User: The target is a VRR-NUC domain protein.

Target sequence: MKKSEREIDAYLVKSVKNKNGLCMKWTSPGNAGVPDRIVIVPGGDVYFVELKAEGKRENLSPLQRNFIDKLKNLNCDVRVIASFQEVDKFIEEGMPK

Starting minibinder: MTLEKAKKVLLAVGAAEAGTIDIKELQNAAKRIYDRFSKLTTEEEFDKYAKELIKKMIKNGVKGMSEDDQQVLFNILKEAWKEIKQ

Modelled complex:
């Protein structure tokens, strides 16, 4: 009963919205490797989130790895999330109390 | 909101506005917004610019942003502006 990437994405969006956060879908035509979502929290915390289907957490393309590394070099918080449980943990850690 | 957090918000918005994976271009977009924020002196000026910025992000392909989401973003941008313009 593993969740698809789409199911995990929908759960993330709902979970962030329930905490008054913004979960934007980042679409960049012709630019593979960008993270799936940008999460911005009231108060100014920012997270770049890459979503994977459950069981596929380690399935990052070279382009994804390269862009994530560049964001981390800018001291950005980048998360890879591949389950409902990881969404719950992200919400607990990153969203307003 | 701290100044460091405000800069990160503008980096995220710049990334969405520019629609590019070129980190230098993302940083340049963020800097342009920062410079504009630093020169806006009234809430009326800010409101107008922030609404234009959000419209541009949607036009450039940011998807799934409801009216409520736009209001959340607007409020976050105002917090960032108040931190930057000091």
């Amino acid at each position: 009963m593993k969740k698809s990437e789409r199911e995990i994405d929908a759960y993330l969006v709902k979970s962030v919205k329930n905490k008054n956060g913004l979960c934007m879908k980042w679409t960049s035509p012709g630019n593979a490797g960008v993270p799936d979502r940008i999460v911005i929290v009231p108060g100014g915390d920012v997270y770049f989130v890459e979503l994977k289907a459950e069981g596929k957490r380690e399935n990052l393309s070279p382009l994804q790895r390269n862009f994530i590394d560049k964001l981390k070099n800018l001291n950005c918080d980048v998360r890879v999330i591949a389950s409902f449980q990881e969404v719950d943990k992200f919400i607990e850690e990153g969203m307003p109390k | 909101m701290t100044l460091e957090k405000a800069k990160k918000v503008l980096l995220a918005v710049g990334a969405a506005e520019a629609g590019t994976i070129d980190i230098k271009e993302l940083q340049n977009a963020a800097k342009r917004i920062y410079d504009r924020f630093s020169k806006l002196t009234t809430e009326e000026e800010f409101d107008k610019y922030a609404k234009e910025l959000i419209k541009k992000m949607i036009k450039n392909g940011v998807k799934g942003m409801s009216e409520d989401d736009q209001q959340v973003l607007f409020n976050i941008l105002k917090e960032a502006w108040k931190e930057i313009k000091q």

All structures and binding effects here come from computation rather than measurement.

The first design carries L26I, in binder helix 2, where the leucine rests on target W26. Tell me what it does to predicted affinity.

Reply: Raises it, so this design becomes the current lead. The isoleucine lies against target F67, and binder G61 gains a backbone hydrogen bond with target T27. Branching nearer the backbone may help the helix settle against the target's aromatic residues.

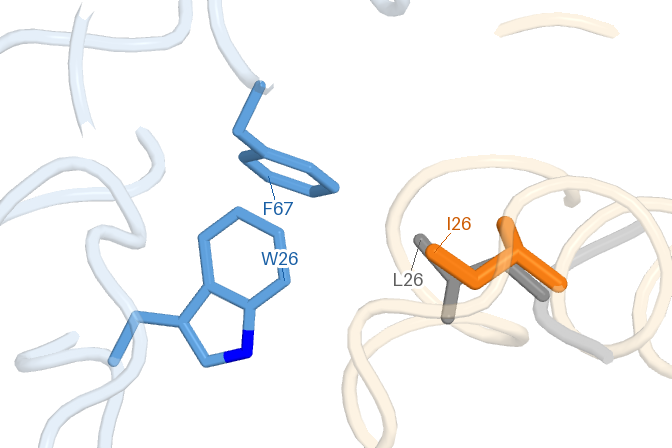
L26I beside target W26 and F67, with the old side chain gray, the new one orange and target residues blue. Only one of the repeated predictions is pictured each time, with dashes for its possible hydrogen bonds; the description keeps to bonds found in a majority of the models.

User: Binder A12, in helix 1, only grazes target I38, I40, V46 and F48. For binding, is A12Q an upgrade or a downgrade?

Reply: A large predicted downgrade. Glutamine presses into those residues and hydrogen-bonds to the backbone of target Y47, while binder K8 loses its contacts with target V46 and L74. This hydrophobic patch probably lacks room for the longer, polar side chain.

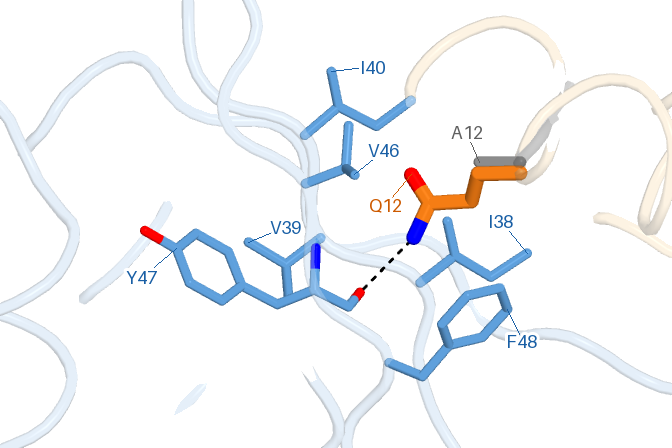
A12Q with target I38, I40, V46, Y47 and F48.

User: Binder loop residue K63 touches target K25 and T27 and pairs backbones with K25. True or false: compared with the current lead, K63E changes binding very little.

Reply: True, as modelled, so K63 stays. Glutamate stops packing against target K25 but keeps the T27 contact and the backbone hydrogen bond. That bond needs no particular side chain, which may be why reversing the charge is tolerated.

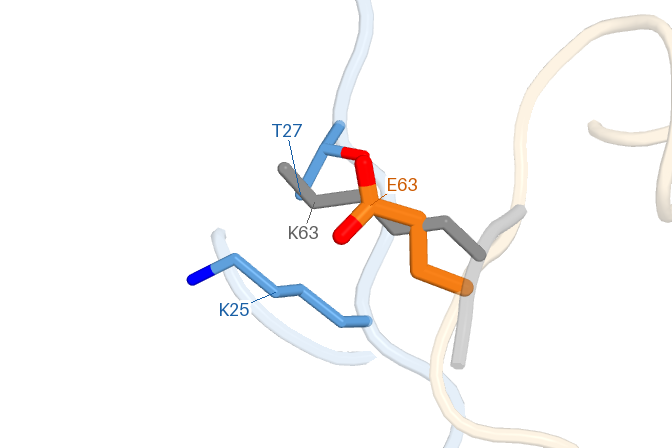
K63E with target K25 and T27.

User: Binder A18, in helix 1, has no consistent contact with the target. In terms of binding, is A18L an improvement or a regression?

Reply: Neither; it is predicted to perform on par and is not kept. Leucine finds no lasting partner either, so its extra hydrophobic surface seems to go unused.

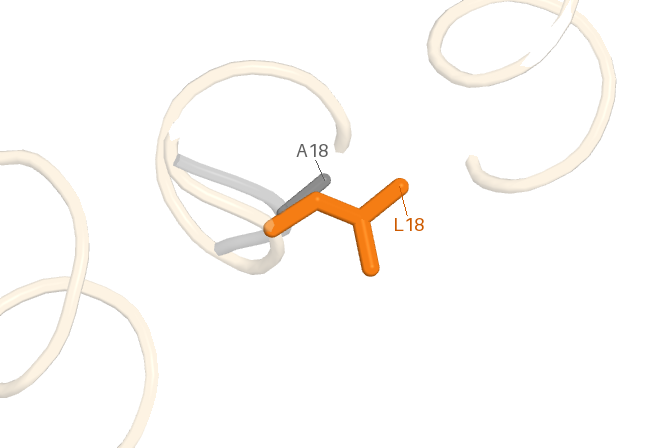
A18L, with no target residue near enough to draw.

User: In binder helix 2, I23 sits against target F67, K70 and L74. Could I23P cost the binder some of its grip?

Reply: No, the computed grip stays about as before, and the current lead stands. Proline keeps target K70 and L74 but not F67, and binder K8 loses its hydrogen bond to the target L74 backbone. Proline often disrupts helices, but its place near this helix's start may make it acceptable.

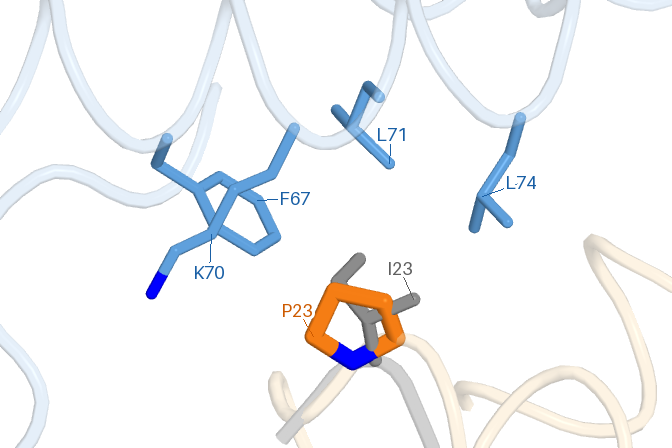
I23P with target F67, K70, L71 and L74.

User: Binder K8, in helix 1, leans on target V46 and hydrogen-bonds to the backbone of target L74 and N75. Is K8W neutral as far as binding goes?

Reply: No, it is predicted to be detrimental. Tryptophan covers target V46, N75 and C76 without making those hydrogen bonds, and binder V9 loses touch with V46. The exposed target backbone likely suits lysine's flexible, charged tip better than a bulky ring.

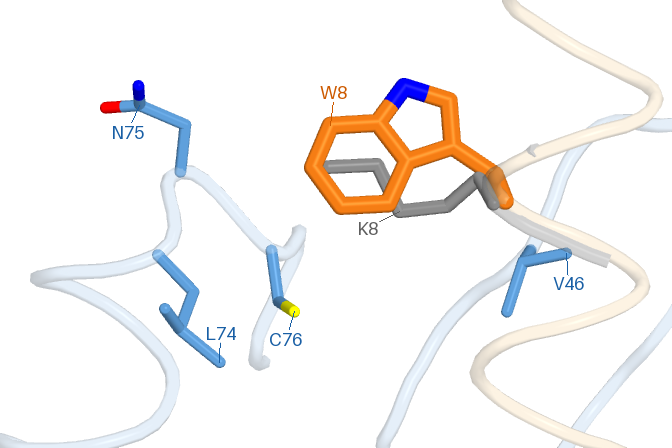
K8W with target V46, L74, N75 and C76.

User: I21, in a binder loop, contacts target V34 and F67. Tell me what I21P does to affinity.

Reply: Raises it, by prediction, so I21P joins L26I in the current lead. Proline instead nestles against target loop residues P29 and A32. Binder I26 gains contact with target W26, though binder V9 leaves target V46 and binder D69 loses its salt bridge to target K17. The ring may hold the binder's loop in a shape that matches the target's.

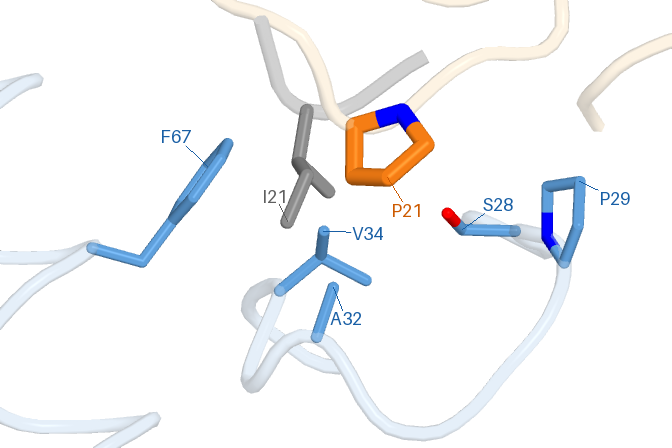
I21P with target P29, A32, V34 and F67.

User: Binder loop residue T42 makes no stable target contact. Is T42S an upgrade or a downgrade for binding?

Reply: Neither; a sideways move in the predictions, and not carried forward. Serine does not engage the target either, so the missing methyl group presumably matters little.

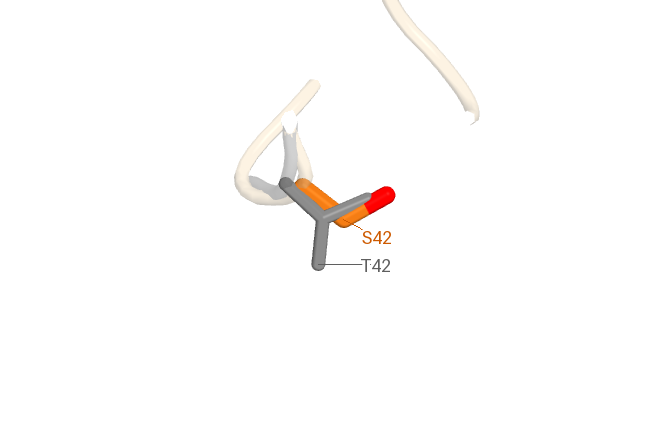
T42S, with no target residue within drawing range.

User: Binder loop residue V62 rests against target M24 and K25. True or false: V62Y changes binding very little.

Reply: False; predicted binding deteriorates. Tyrosine keeps only target K25. The backbone hydrogen bonds from binder G61 to target T27 and from binder K63 to target K25 disappear, as does K63's contact with T27. The large ring probably pries this segment off the target's strand.

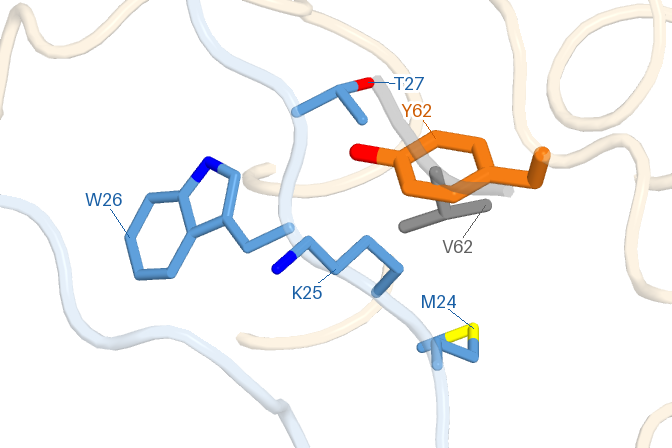
V62Y with target M24, K25, W26 and T27.

User: Back to binder I23 and its target partners F67, K70 and L74. Is I23W an improvement or a regression over the current lead?

Reply: A severe regression in computed binding. Tryptophan adds target L71 to those partners and the salt bridge between binder D69 and target K17 returns, but binder K8 and Q27 lose their contacts with target L74. Since the smaller proline is tolerated, excess bulk is the likely problem.

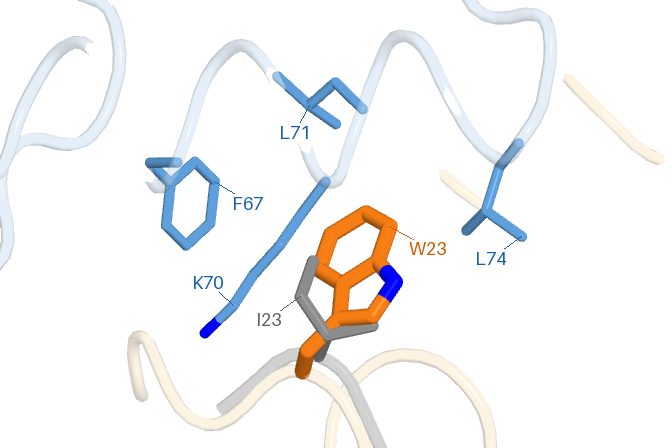
I23W with target F67, K70, L71 and L74.

User: M65, in a binder loop, touches target M24. Could M65L loosen the binder's grip?

Reply: No, the grip is expected to stay much the same, so M65 remains. Leucine also meets target M24, suggesting that a similarly sized hydrophobic side chain does the same job.

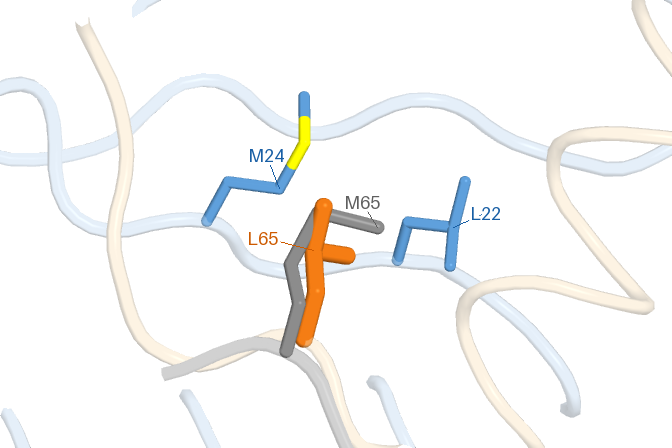
M65L with target L22 and M24.

User: In the current lead, binder K63 pairs backbones with target K25 and touches target T27. Is K63E a neutral mutation in this background?

Reply: Yes, it is predicted neutral and again left out. Glutamate preserves both interactions, and binder D69 regains its salt bridge with target K17. The backbone appears to matter more here than the charge.

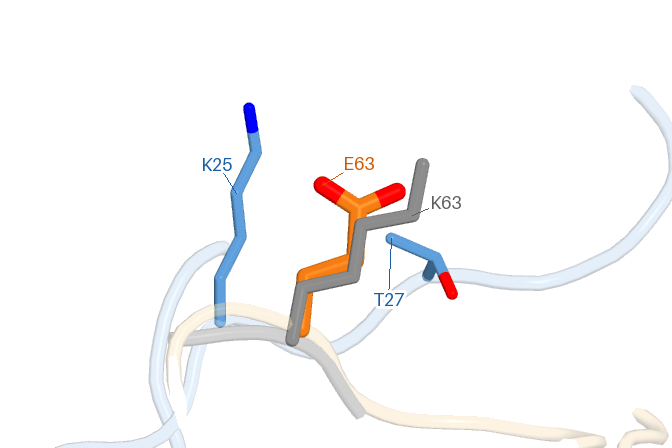
K63E alongside target K25 and T27.

User: Binder A12 lightly brushes target I38, I40, V46 and F48. Tell me what A12V does to affinity.

Reply: Lowers it sharply, as modelled. Valine pushes against target I38, V46 and F48. Binder K8 comes away from target V46 and L74, and binder P21 shifts from target A32 to F67. Valine is hydrophobic yet fails like glutamine, which points to crowding more than polarity.

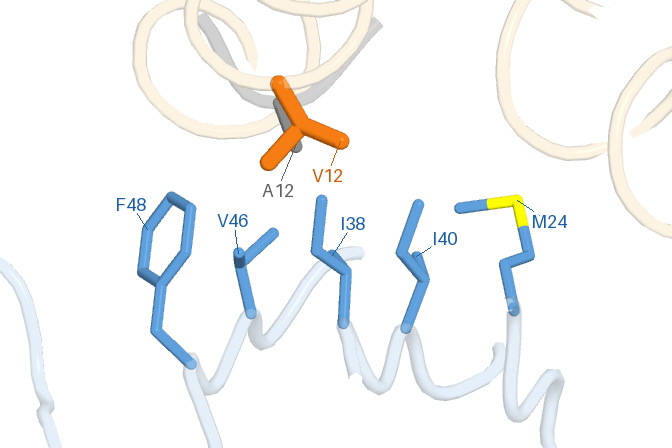
A12V with target M24, I38, I40, V46 and F48.

User: Binder A15, in helix 1, lies on target W26. For binding, is A15S an upgrade or a downgrade?

Reply: A predicted downgrade. Serine still touches target W26, binder A12 closes on target V46, and binder D69 pairs with target K17, so the contacts alone do not explain the loss. Burying a hydroxyl beside a largely nonpolar ring may be costly.

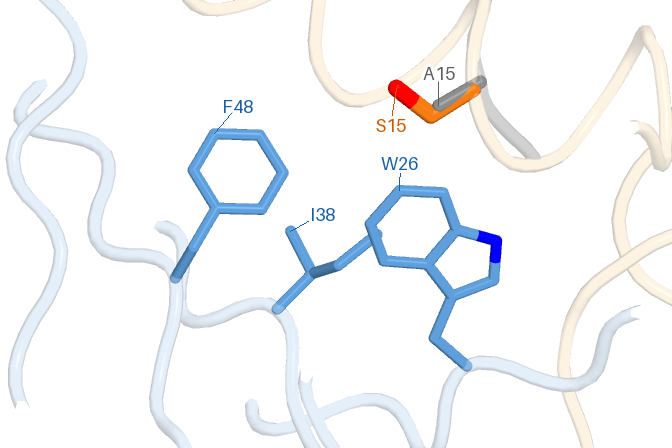
A15S with target W26, I38 and F48.

User: Take binder A12 again, just within reach of target I38, I40, V46 and F48. True or false: A12R changes binding very little.

Reply: False; computed binding deteriorates greatly. The binder cannot be placed reliably on the target, so arginine's contacts are unknown. A long, charged side chain probably cannot fit where even valine seems too large.

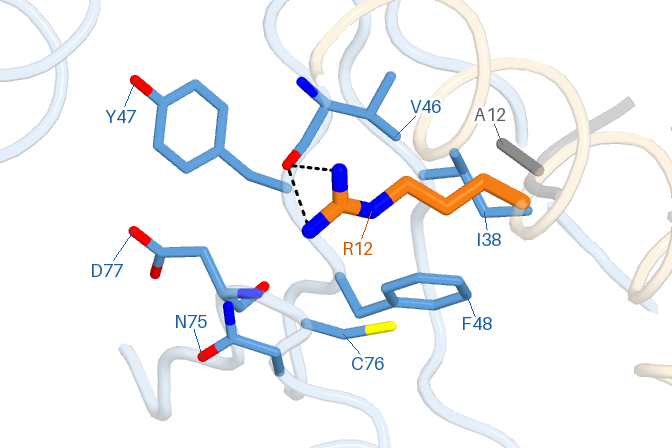
A12R with target I38, V46, Y47, F48, N75, C76 and D77.

User: In the current lead, binder I26 contacts target W26. In terms of binding, is I26A an improvement or a regression?

Reply: A major predicted regression. Alanine keeps no consistent hold on the target. New contacts appear elsewhere, including a hydrogen bond from binder G19 to target S28, but binder K8 and G61 lose theirs to target L74 and T27. With isoleucine ahead of leucine and far ahead of alanine, both hydrophobic bulk and shape seem to count.

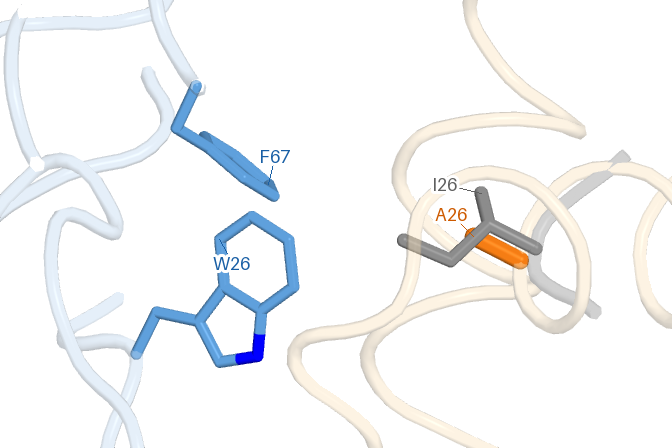
I26A with target W26 and F67.

User: Which design comes out best overall?

Reply: The one carrying L26I and I21P. It is predicted to bind far better than the start, and its interface is modelled with confidence.

Its sequence: MTLEKAKKVLLAVGAAEAGTPDIKEIQNAAKRIYDRFSKLTTEEEFDKYAKELIKKMIKNGVKGMSEDDQQVLFNILKEAWKEIKQ

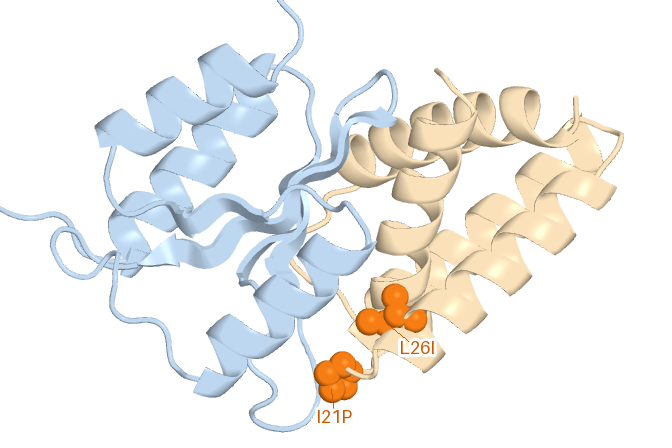
The whole final complex, with the target pale blue, the binder pale orange and the I21P and L26I side chains as orange spheres.

User: What does this target want from a binder?

Reply: The predictions favor hydrophobic side chains of well-matched size: isoleucine at binder position 26 by target W26, proline at 21 against target P29 and A32, and isoleucine or proline at 23 against target K70 and L74. In binder helix 1, they favor alanine at 12 and 15, facing target V46 and W26, and lysine at 8 to reach the target backbone. They also favor a compact valine at binder 62, with G61 and K63 on either side pairing backbones with target T27 and K25.

The mutations tried at binder 18, 42, 63 and 65 make little predicted difference. The changes to avoid in the binder are enlarging 12, adding a hydroxyl at 15, shrinking 26, and placing large aromatic rings at 8, 23 or 62.